Engineer: The target is ribosome hibernation promoting factor from the PVC group, possibly a single domain of it: MQVSITGRHLNVTDNVKAHVEEKLERCLGVFPRIETIRVILDQEARENVSEVIIQASNHIRVTAKERSENLYDAIDRSIEHAERQMRKERDKVQDHHK

The starting antibody Fv, numbered sequentially along each chain, is: VH: QVQLQESGPGLVKPSETLSLTCTVSGGFLFKNRILFGWIRQPPGKGLEWIGSISYSGRAYYNPSLKSRVTISVDTSKNQFSLKMNSMTAADTAVYYCARLFAFTLPTPGRPGDASFNYWGQGTLVTVSS VL: QSALTQPPSVSGAPGQRVAISCTGSSANIGAGNVVHWYQQLPRTAPKLLIYGNQFRWSGVPDRFSGSQSGTSASLVITGLQPEDEADYFCQSLDNSLNAWVFGTGTKVTVL

Structure prediction before any mutation:
């Protein structure tokens, strides 16, 4: 499983990286079939953008993007949004096989 | 869901060795940030970190307890354990196991900064006089 | 004696704001080590509340907030609720002790 955190118009500090990884662990650690997670952080003027891209087995791909004047709020909402989409994908597979 | 459960005796005689095991379930993403720890709380008092062990088996101990504490991990059984020698009445406490997340990565000789993210329910250990 | 000192108790009426200080030193919070906060309800295990100075753990209401300045940290509860009555502990790495240290603990009483 591979994770990348990229900053486009900001420096990804150790605290930002640690927060992103701890939030990913809490929200996505329950999904055993994740293959890659990409987090792309961007900052322009007073707008922060966090995009989360997840690839998992069975051709599952989830994308979530959030914007905020607060970087950590954008991060948190994007990861939580990605978590909700992963749950929807899991529920589709379970319903189909049951 | 991450779940932790302590097991071991609730009564230990003075001078004997306490032996506890924690069984851990639930997945994780960041193996290099995961540690397992033991914390104790004397009745009506605060929390004391005893020691921790990384997923790779590197242990970190509270220096005040290091001389009598050993922590080990068996990743094939999803278990980690605590042994504490020379128990006294002052060691009577609730013992918790926990799964930790290293907010800053540990280096040799220096533990990282970690949060105690998931806790067991705790087990009371009484040292009879 | 303790590397992280907290007031023994604070109280407030429902709906009010309370603040809990965690006083450290240049060996811990003042060295840039982050502060984590735990809530312990009566006869239960502690649970993580705030990590990395300011980030709420999942399921923690937004009336809880954390901050750090200098050698100290603070946990603030706004809109105090009866279920917030608990013990609260800060925690950080102490570089001199080479140990993870919990604060002395604060009992929050809702009046």
């Amino acid at each position: 499983m591979q994770v990348s955190i990229t900053g486009r118009h900001l420096n990804v500090t150790d605290n930002v990286k640690a927060h992103v990884e701890e939030k990913l662990e809490r929200c996505l650690g329950v999904f055993p079939r994740i293959e890659t997670i990409r987090v792309i952080l961007d900052q322009e003027a007073r707008e922060n953008v966090s995009e989360v891209i997840i690839q998992a087995s069975n051709h599952i791909r989830v994308t979530a993007k959030e914007r905020s004047e607060n970087l950590y709020d954008a991060i948190d909402r994007s990861i939580e949004h990605a978590e909700r989409q992963m749950r929807k994908e899991r529920d589709k597979v379970q319903d189909h096989h049951k | 869901q991450v779940q932790l459960q302590e097991s071991g005796p609730g009564l230990v005689k003075p001078s004997e060795t306490l032996s506890l095991t924690c069984t851990v379930s639930g997945g994780f993403l960041f193996k290099n940030r995961i540690l397992f720890g033991w914390i104790r709380q004397p009745p009506g008092k605060g929390l004391e970190w005893i020691g921790s062990i990384s997923y790779s088996g590197r242990a970190y101990y509270n220096p005040s307890l290091k001389s009598r504490v050993t922590i080990s991990v068996d990743t094939s059984k999803n278990q980690f354990s605590l042994k504490m020698n020379s128990m006294t009445a002052a060691d009577t406490a609730v013992y918790y196991c926990a799964r930790l997340f290293a907010f800053t990565l540990p280096t040799p000789g220096r533990p990282g900064d970690a949060s105690f993210n998931y806790w067991g329910q705790g087990t009371l250990v009484t040292v009879s006089s | 004696q303790s590397a992280l000192t907290q007031p023994p108790s604070v109280s407030g009426a429902p709906g009010q704001r309370v603040a809990i200080s965690c006083t450290g030193s240049s060996a811990n919070i003042g060295a840039g080590n982050v502060v984590h906060w735990y809530q312990q309800l009566p006869r239960t295990a502690p649970k993580l509340l705030i990590y990395g100075n300011q980030f709420r753990w999942s399921g923690v209401p937004d009336r809880f907030s954390g901050s750090q300045s200098g050698t100290s940290a603070s946990l603030v509860i706004t809109g105090l609720q009866p279920e917030d009555e608990a013990d609260y502990f800060c925690q950080s790495l102490d570089n001199s002790l080479n140990a993870w240290v919990f604060g002395t603990g604060t009992k929050v009483t809702v009046l």

Analyst: Every structure and binding outcome here is a computational prediction, not an assay result.

Engineer: Would binding be better or worse with methionine in place of heavy Phe28, leucine in place of heavy Phe30, serine in place of heavy Phe101 and glutamate in place of light Tyr51?

Analyst: Far worse, by prediction, with no reliable pose. Originally, heavy Phe30 in CDR-H1 packs against target Val3, Glu21, Leu24 and Glu25, and heavy Phe101 in CDR-H3 against target Glu21, Glu22 and Glu25. Losing those rings may matter, but the four changes cannot be separated.

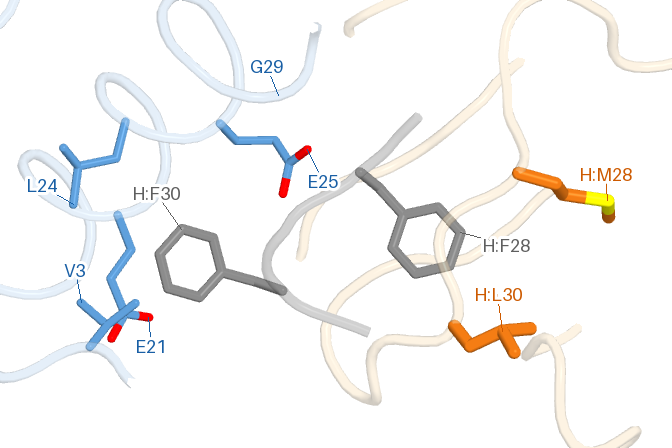
Leucine in place of heavy Phe30 and methionine in place of heavy Phe28, overlaid on the earlier pose near target Val3, Glu21, Leu24 and Glu25, with old side chains gray, new ones orange and target residues blue. Here and below, any dashes link polar atoms that lie close in one sampled model; only those that persist from model to model count as bonds in the text.

Engineer: Explain the effect of arginine in place of heavy Gly27, isoleucine in place of heavy Phe28, aspartate in place of heavy Phe101 and leucine in place of heavy Phe103.

Analyst: They severely impair predicted binding, leaving no convincing pose. Heavy positions 27 and 28 only graze the target, while heavy Phe103 rests on target Ala18. Aspartate facing the target's glutamates is a plausible culprit, though it is not isolated.

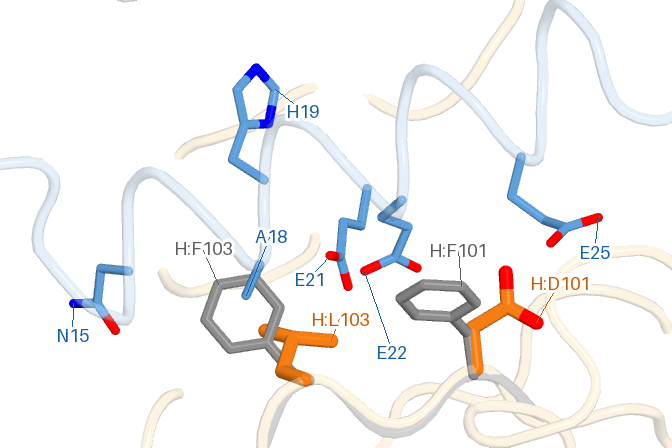
Aspartate in place of heavy Phe101 and leucine in place of heavy Phe103, overlaid on the earlier pose near target Ala18, Glu21, Glu22 and Glu25.

Engineer: Is aspartate in place of heavy Phe30 better, worse or the same?

Analyst: Much worse, as modelled, and the pose becomes uncertain. A small acid probably cannot replace the ring's packing on target Val3 and Leu24, and neighbouring glutamates would repel it.

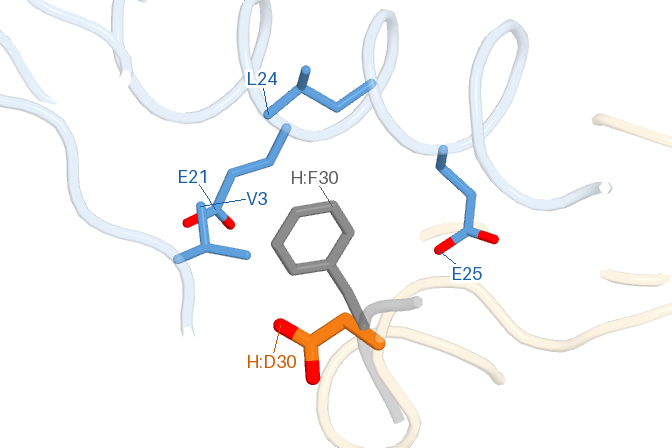
Aspartate in place of heavy Phe30, overlaid on the earlier pose near target Val3, Glu21, Leu24 and Glu25.

Engineer: Could arginine in place of heavy Phe30, with aspartate in place of light Ser58, weaken the interaction?

Analyst: Yes, a large loss is predicted. Heavy Arg30 forms a salt bridge with target Glu21, but gives up packing on target Glu21, Leu24 and Glu25. Light Asp58 trades a hydrogen bond to target Arg26 for a salt bridge, yet sits near acidic target Glu80. Either change could be responsible.

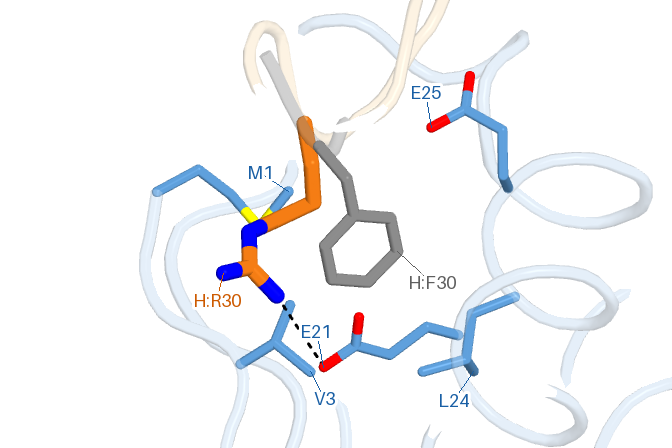
Arginine in place of heavy Phe30, beside target Val3, Glu21, Leu24 and Glu25.

Engineer: Would binding improve or worsen with arginine in place of heavy Leu29, threonine in place of heavy Phe30, isoleucine in place of heavy Phe101 and valine in place of heavy Phe103?

Analyst: It is expected to worsen greatly, with no dependable pose. Heavy Leu29 normally lies against target Met1, Leu24, Glu25, Leu28 and Gly29. Putting charge there while shrinking three aromatic residues probably strips away much of the nonpolar contact.

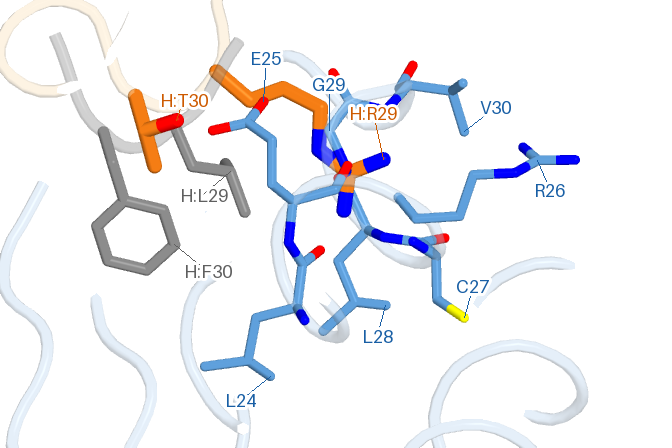
Arginine in place of heavy Leu29 and threonine in place of heavy Phe30, overlaid on the earlier pose near target Leu24, Glu25, Leu28 and Gly29.

Engineer: Explain what lysine in place of heavy Ser115 does.

Analyst: It leaves predicted binding about unchanged. This CDR-H3 serine has no steady contact, whereas lysine reaches target Glu22 and forms a salt bridge. The cost of shedding water may cancel that gain. The starting sequence remains the working design.

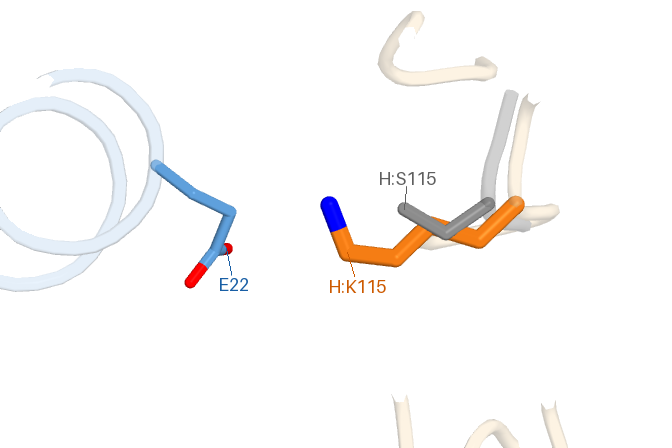
Lysine in place of heavy Ser115, beside target Glu22.

Engineer: How does tyrosine in place of heavy Phe101 compare with the working design?

Analyst: It is computed to be far worse, without a trustworthy pose. Only a hydroxyl is added, which suggests that the ring's fit among target Glu21, Glu22 and Glu25 tolerates little alteration.

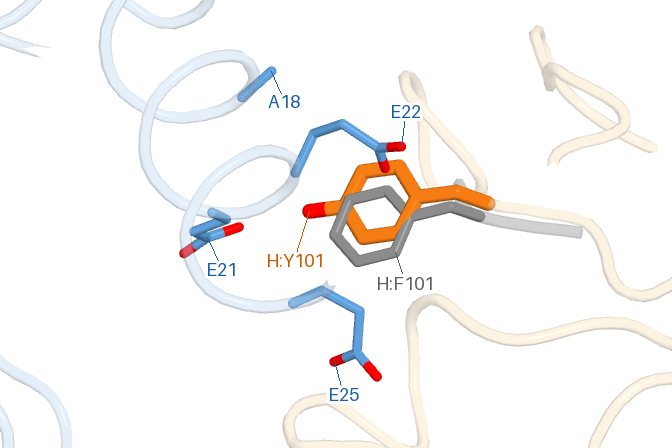
Tyrosine in place of heavy Phe101, near target Ala18, Glu21, Glu22 and Glu25.

Engineer: Could glutamine in place of heavy Phe101, with glycine in place of light Tyr51, weaken binding?

Analyst: Yes, the prediction falls sharply and no clear pose emerges. Both rings normally touch target Glu22, and light Tyr51, a framework residue, also packs on target His19. Their combined loss probably leaves that helix poorly covered.

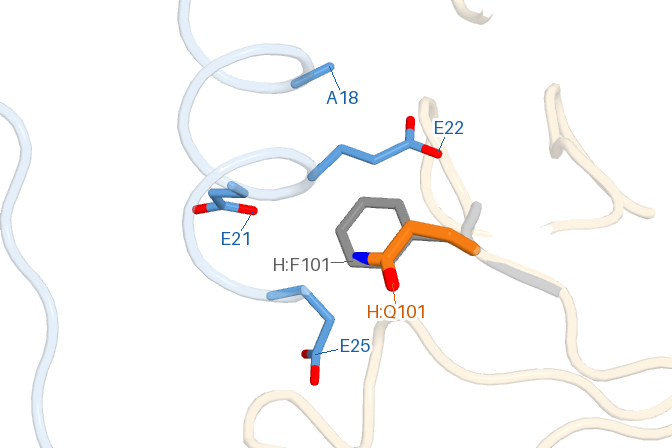
Glutamine in place of heavy Phe101, overlaid on the earlier pose near target Glu21, Glu22 and Glu25.

Engineer: Would binding be better or worse with arginine in place of heavy Phe101?

Analyst: Predicted to be far worse, with no settled pose. A positive charge looks suited to the target's glutamates, but their side chains also have nonpolar stems, which phenylalanine presumably covers better.

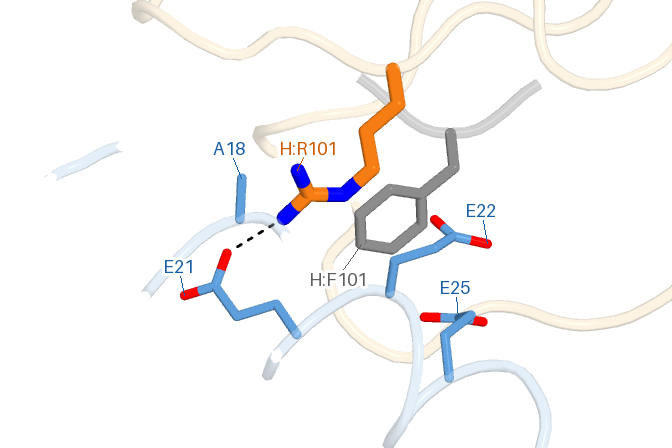
Arginine in place of heavy Phe101, near target Glu21, Glu22 and Glu25.

Engineer: Explain the effect of methionine in place of heavy Phe28, phenylalanine in place of heavy Ile34, leucine in place of heavy Phe101 and asparagine in place of heavy Tyr118.

Analyst: They greatly impair modelled binding, and the pose is unreliable. Heavy Ile34 normally packs on target Glu25, while heavy Tyr118 only brushes target Arg26. Leucine may be a poor substitute for the flat ring, but the accompanying changes prevent a firm conclusion.

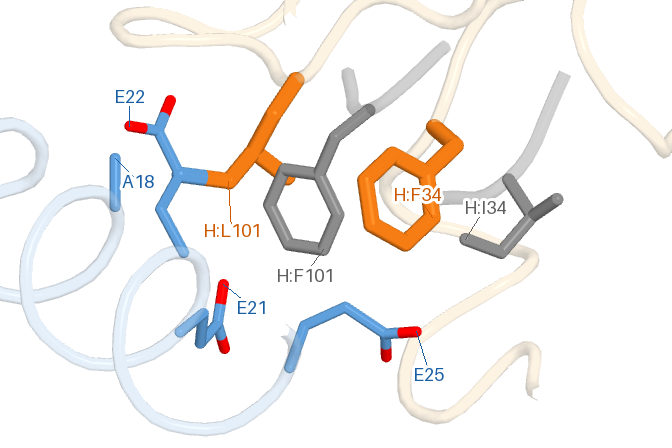
Leucine in place of heavy Phe101 and phenylalanine in place of heavy Ile34, near target Glu21, Glu22 and Glu25.

Engineer: Is tyrosine in place of heavy Leu29 better, worse or the same?

Analyst: About the same in predicted binding, so leucine stays. Tyrosine loses packing on target Leu24 and Leu28 but adds hydrogen bonds to the backbone of target Gly29 and Phe31, apparently an even trade.

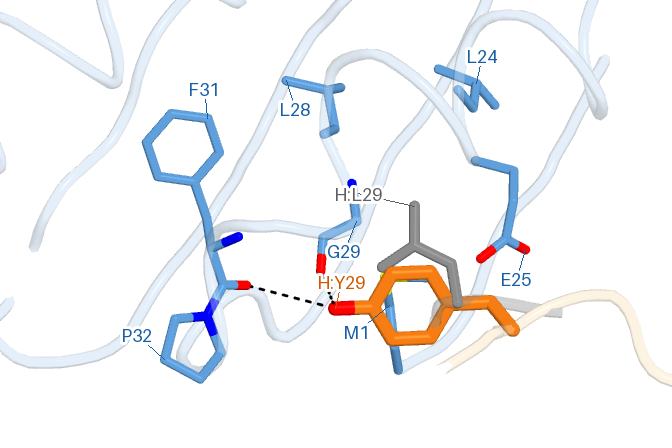
Tyrosine in place of heavy Leu29, near target Leu24, Leu28, Gly29 and Phe31.

Engineer: Could glutamate in place of light Tyr51, on its own, weaken the interaction?

Analyst: Unlikely; it is predicted to strengthen it, and this becomes the working design. Packing on target His19 and Glu22 gives way to a salt bridge with target Arg26. That seems to outweigh repulsion from target Glu22 and heavy Phe103 losing contact with target Ala18.

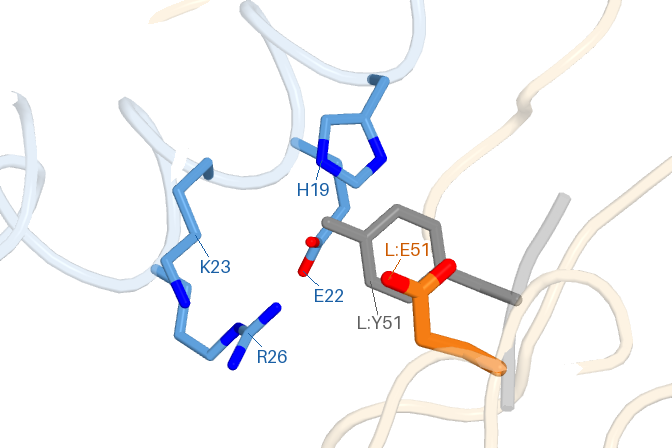
Glutamate in place of light Tyr51, near target His19, Glu22 and Arg26.

Engineer: Would binding be better or worse with asparagine in place of heavy Gly27 and tyrosine in place of light Glu51?

Analyst: Better, by prediction, and both changes are carried forward. Where glycine hardly touches the target, heavy Asn27 hydrogen-bonds to the backbone of target Gly29. The restored tyrosine packs on target His19 and replaces the salt bridge to target Arg26 with a hydrogen bond. Only asparagine now differs from the start, suggesting it helps.

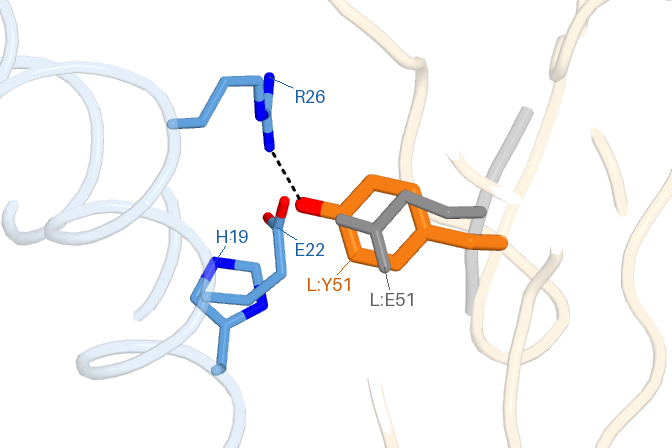
Tyrosine in place of light Glu51, near target His19, Glu22 and Arg26.

Engineer: Explain what serine in place of heavy Phe101 does alone.

Analyst: It drastically impairs predicted binding, leaving no credible pose. Serine is presumably too small to reproduce the ring's packing across the target's glutamates.

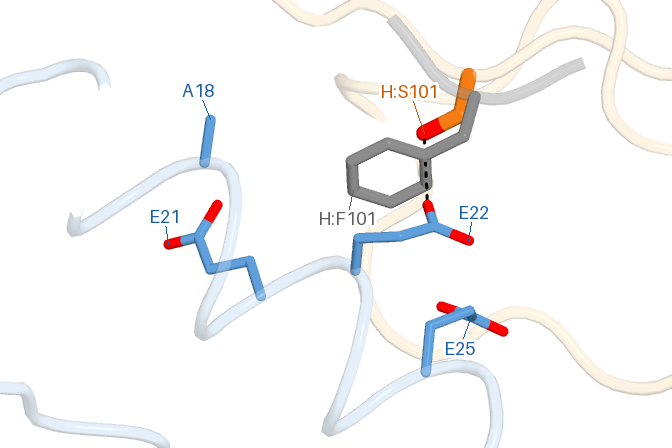
Serine in place of heavy Phe101, near target Glu21, Glu22 and Glu25.

Engineer: How does lysine in place of light Tyr51 compare with the working design?

Analyst: It is modelled as worse. Lysine forms a salt bridge with target Glu22, but loses the target His19 packing and puts positive charge beside target Arg26. Heavy Ile34 and Phe101 also lose packing on target Glu25. Given glutamate's result, complementing the arginine seems to matter more here.

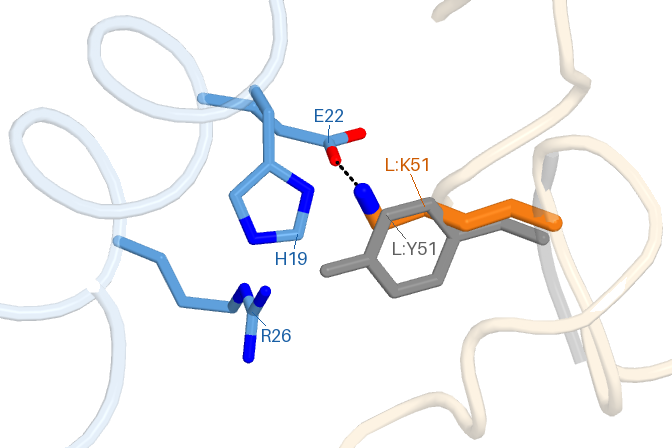
Lysine in place of light Tyr51, near target His19, Glu22 and Arg26.

Engineer: Could glycine in place of heavy Asn27, with leucine in place of heavy Phe28, weaken binding?

Analyst: Unlikely; predicted binding stays similar, and the working design stands. The hydrogen bond to target Gly29 disappears, and leucine, like phenylalanine, only skims the target. Either that bond is worth little or leucine compensates in a way the contacts don't show.

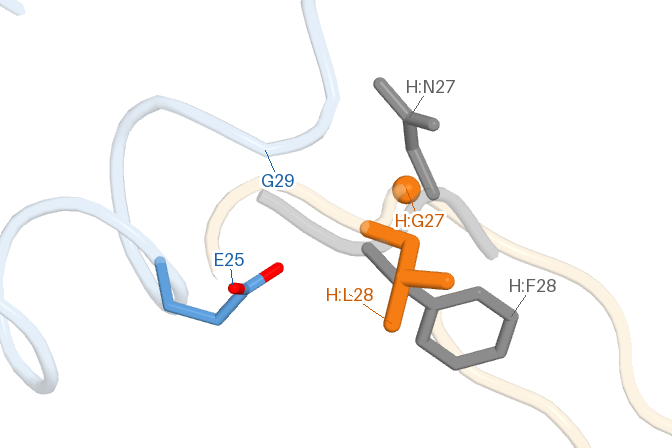
Glycine in place of heavy Asn27 and leucine in place of heavy Phe28, near target Glu25 and Gly29.

Engineer: Would binding be better or worse with isoleucine in place of heavy Phe28, asparagine in place of heavy Arg58, glycine in place of light Ser58 and glutamate in place of light Trp100?

Analyst: Better, as computed, and all four are kept. Light Gly58 in CDR-L2 hydrogen-bonds to target Arg26 through its backbone, replacing serine's bond. The other three positions make little or no contact before or after. Heavy Ser115 gains a hydrogen bond to target Glu22, and light Tyr51 shifts its bond from target Arg26 to His19. No single change can be credited.

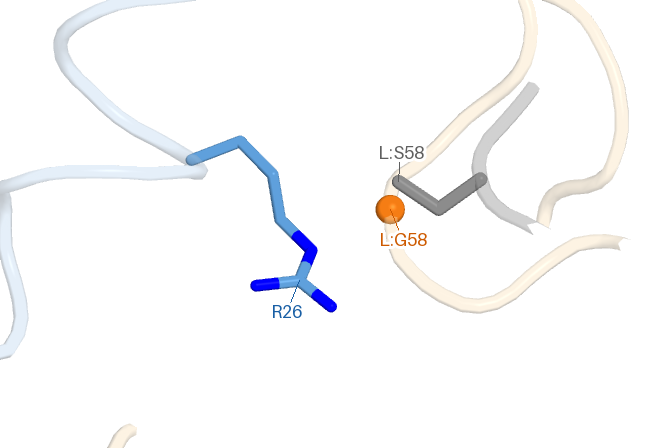
Glycine in place of light Ser58, beside target Arg26.

Engineer: Which design is best overall?

Analyst: That variant, with a confident pose and far better predicted binding than the start: VH: QVQLQESGPGLVKPSETLSLTCTVSGNILFKNRILFGWIRQPPGKGLEWIGSISYSGNAYYNPSLKSRVTISVDTSKNQFSLKMNSMTAADTAVYYCARLFAFTLPTPGRPGDASFNYWGQGTLVTVSS VL: QSALTQPPSVSGAPGQRVAISCTGSSANIGAGNVVHWYQQLPRTAPKLLIYGNQFRWGGVPDRFSGSQSGTSASLVITGLQPEDEADYFCQSLDNSLNAEVFGTGTKVTVL

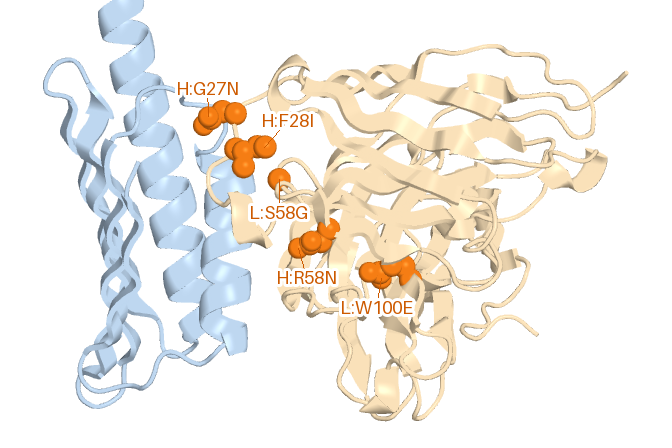
The whole final complex, with the target pale blue, the binder pale orange and side chains that differ from the start as orange spheres.

Engineer: What does this target want from a binder?

Analyst: The predictions favor nonpolar packing along its acidic helix, above all from phenylalanine at heavy 30 and heavy 101. Heavy 29 accepts leucine or tyrosine. Polar partners surround that core: heavy Arg33 for target Glu21, heavy Arg99 for target Glu25, and heavy Ser115 and Asn117 for target Glu22. Asparagine at heavy 27 may help.

On the light chain, Phe55 covers target His19 and Tyr72, while Trp57 and Gly58 engage target Arg26. Light 51 suits tyrosine or glutamate. The predictions argue against lysine there, against charge at heavy 30, and against replacing heavy Phe101, even with tyrosine. An added salt bridge does not by itself promise better predicted binding.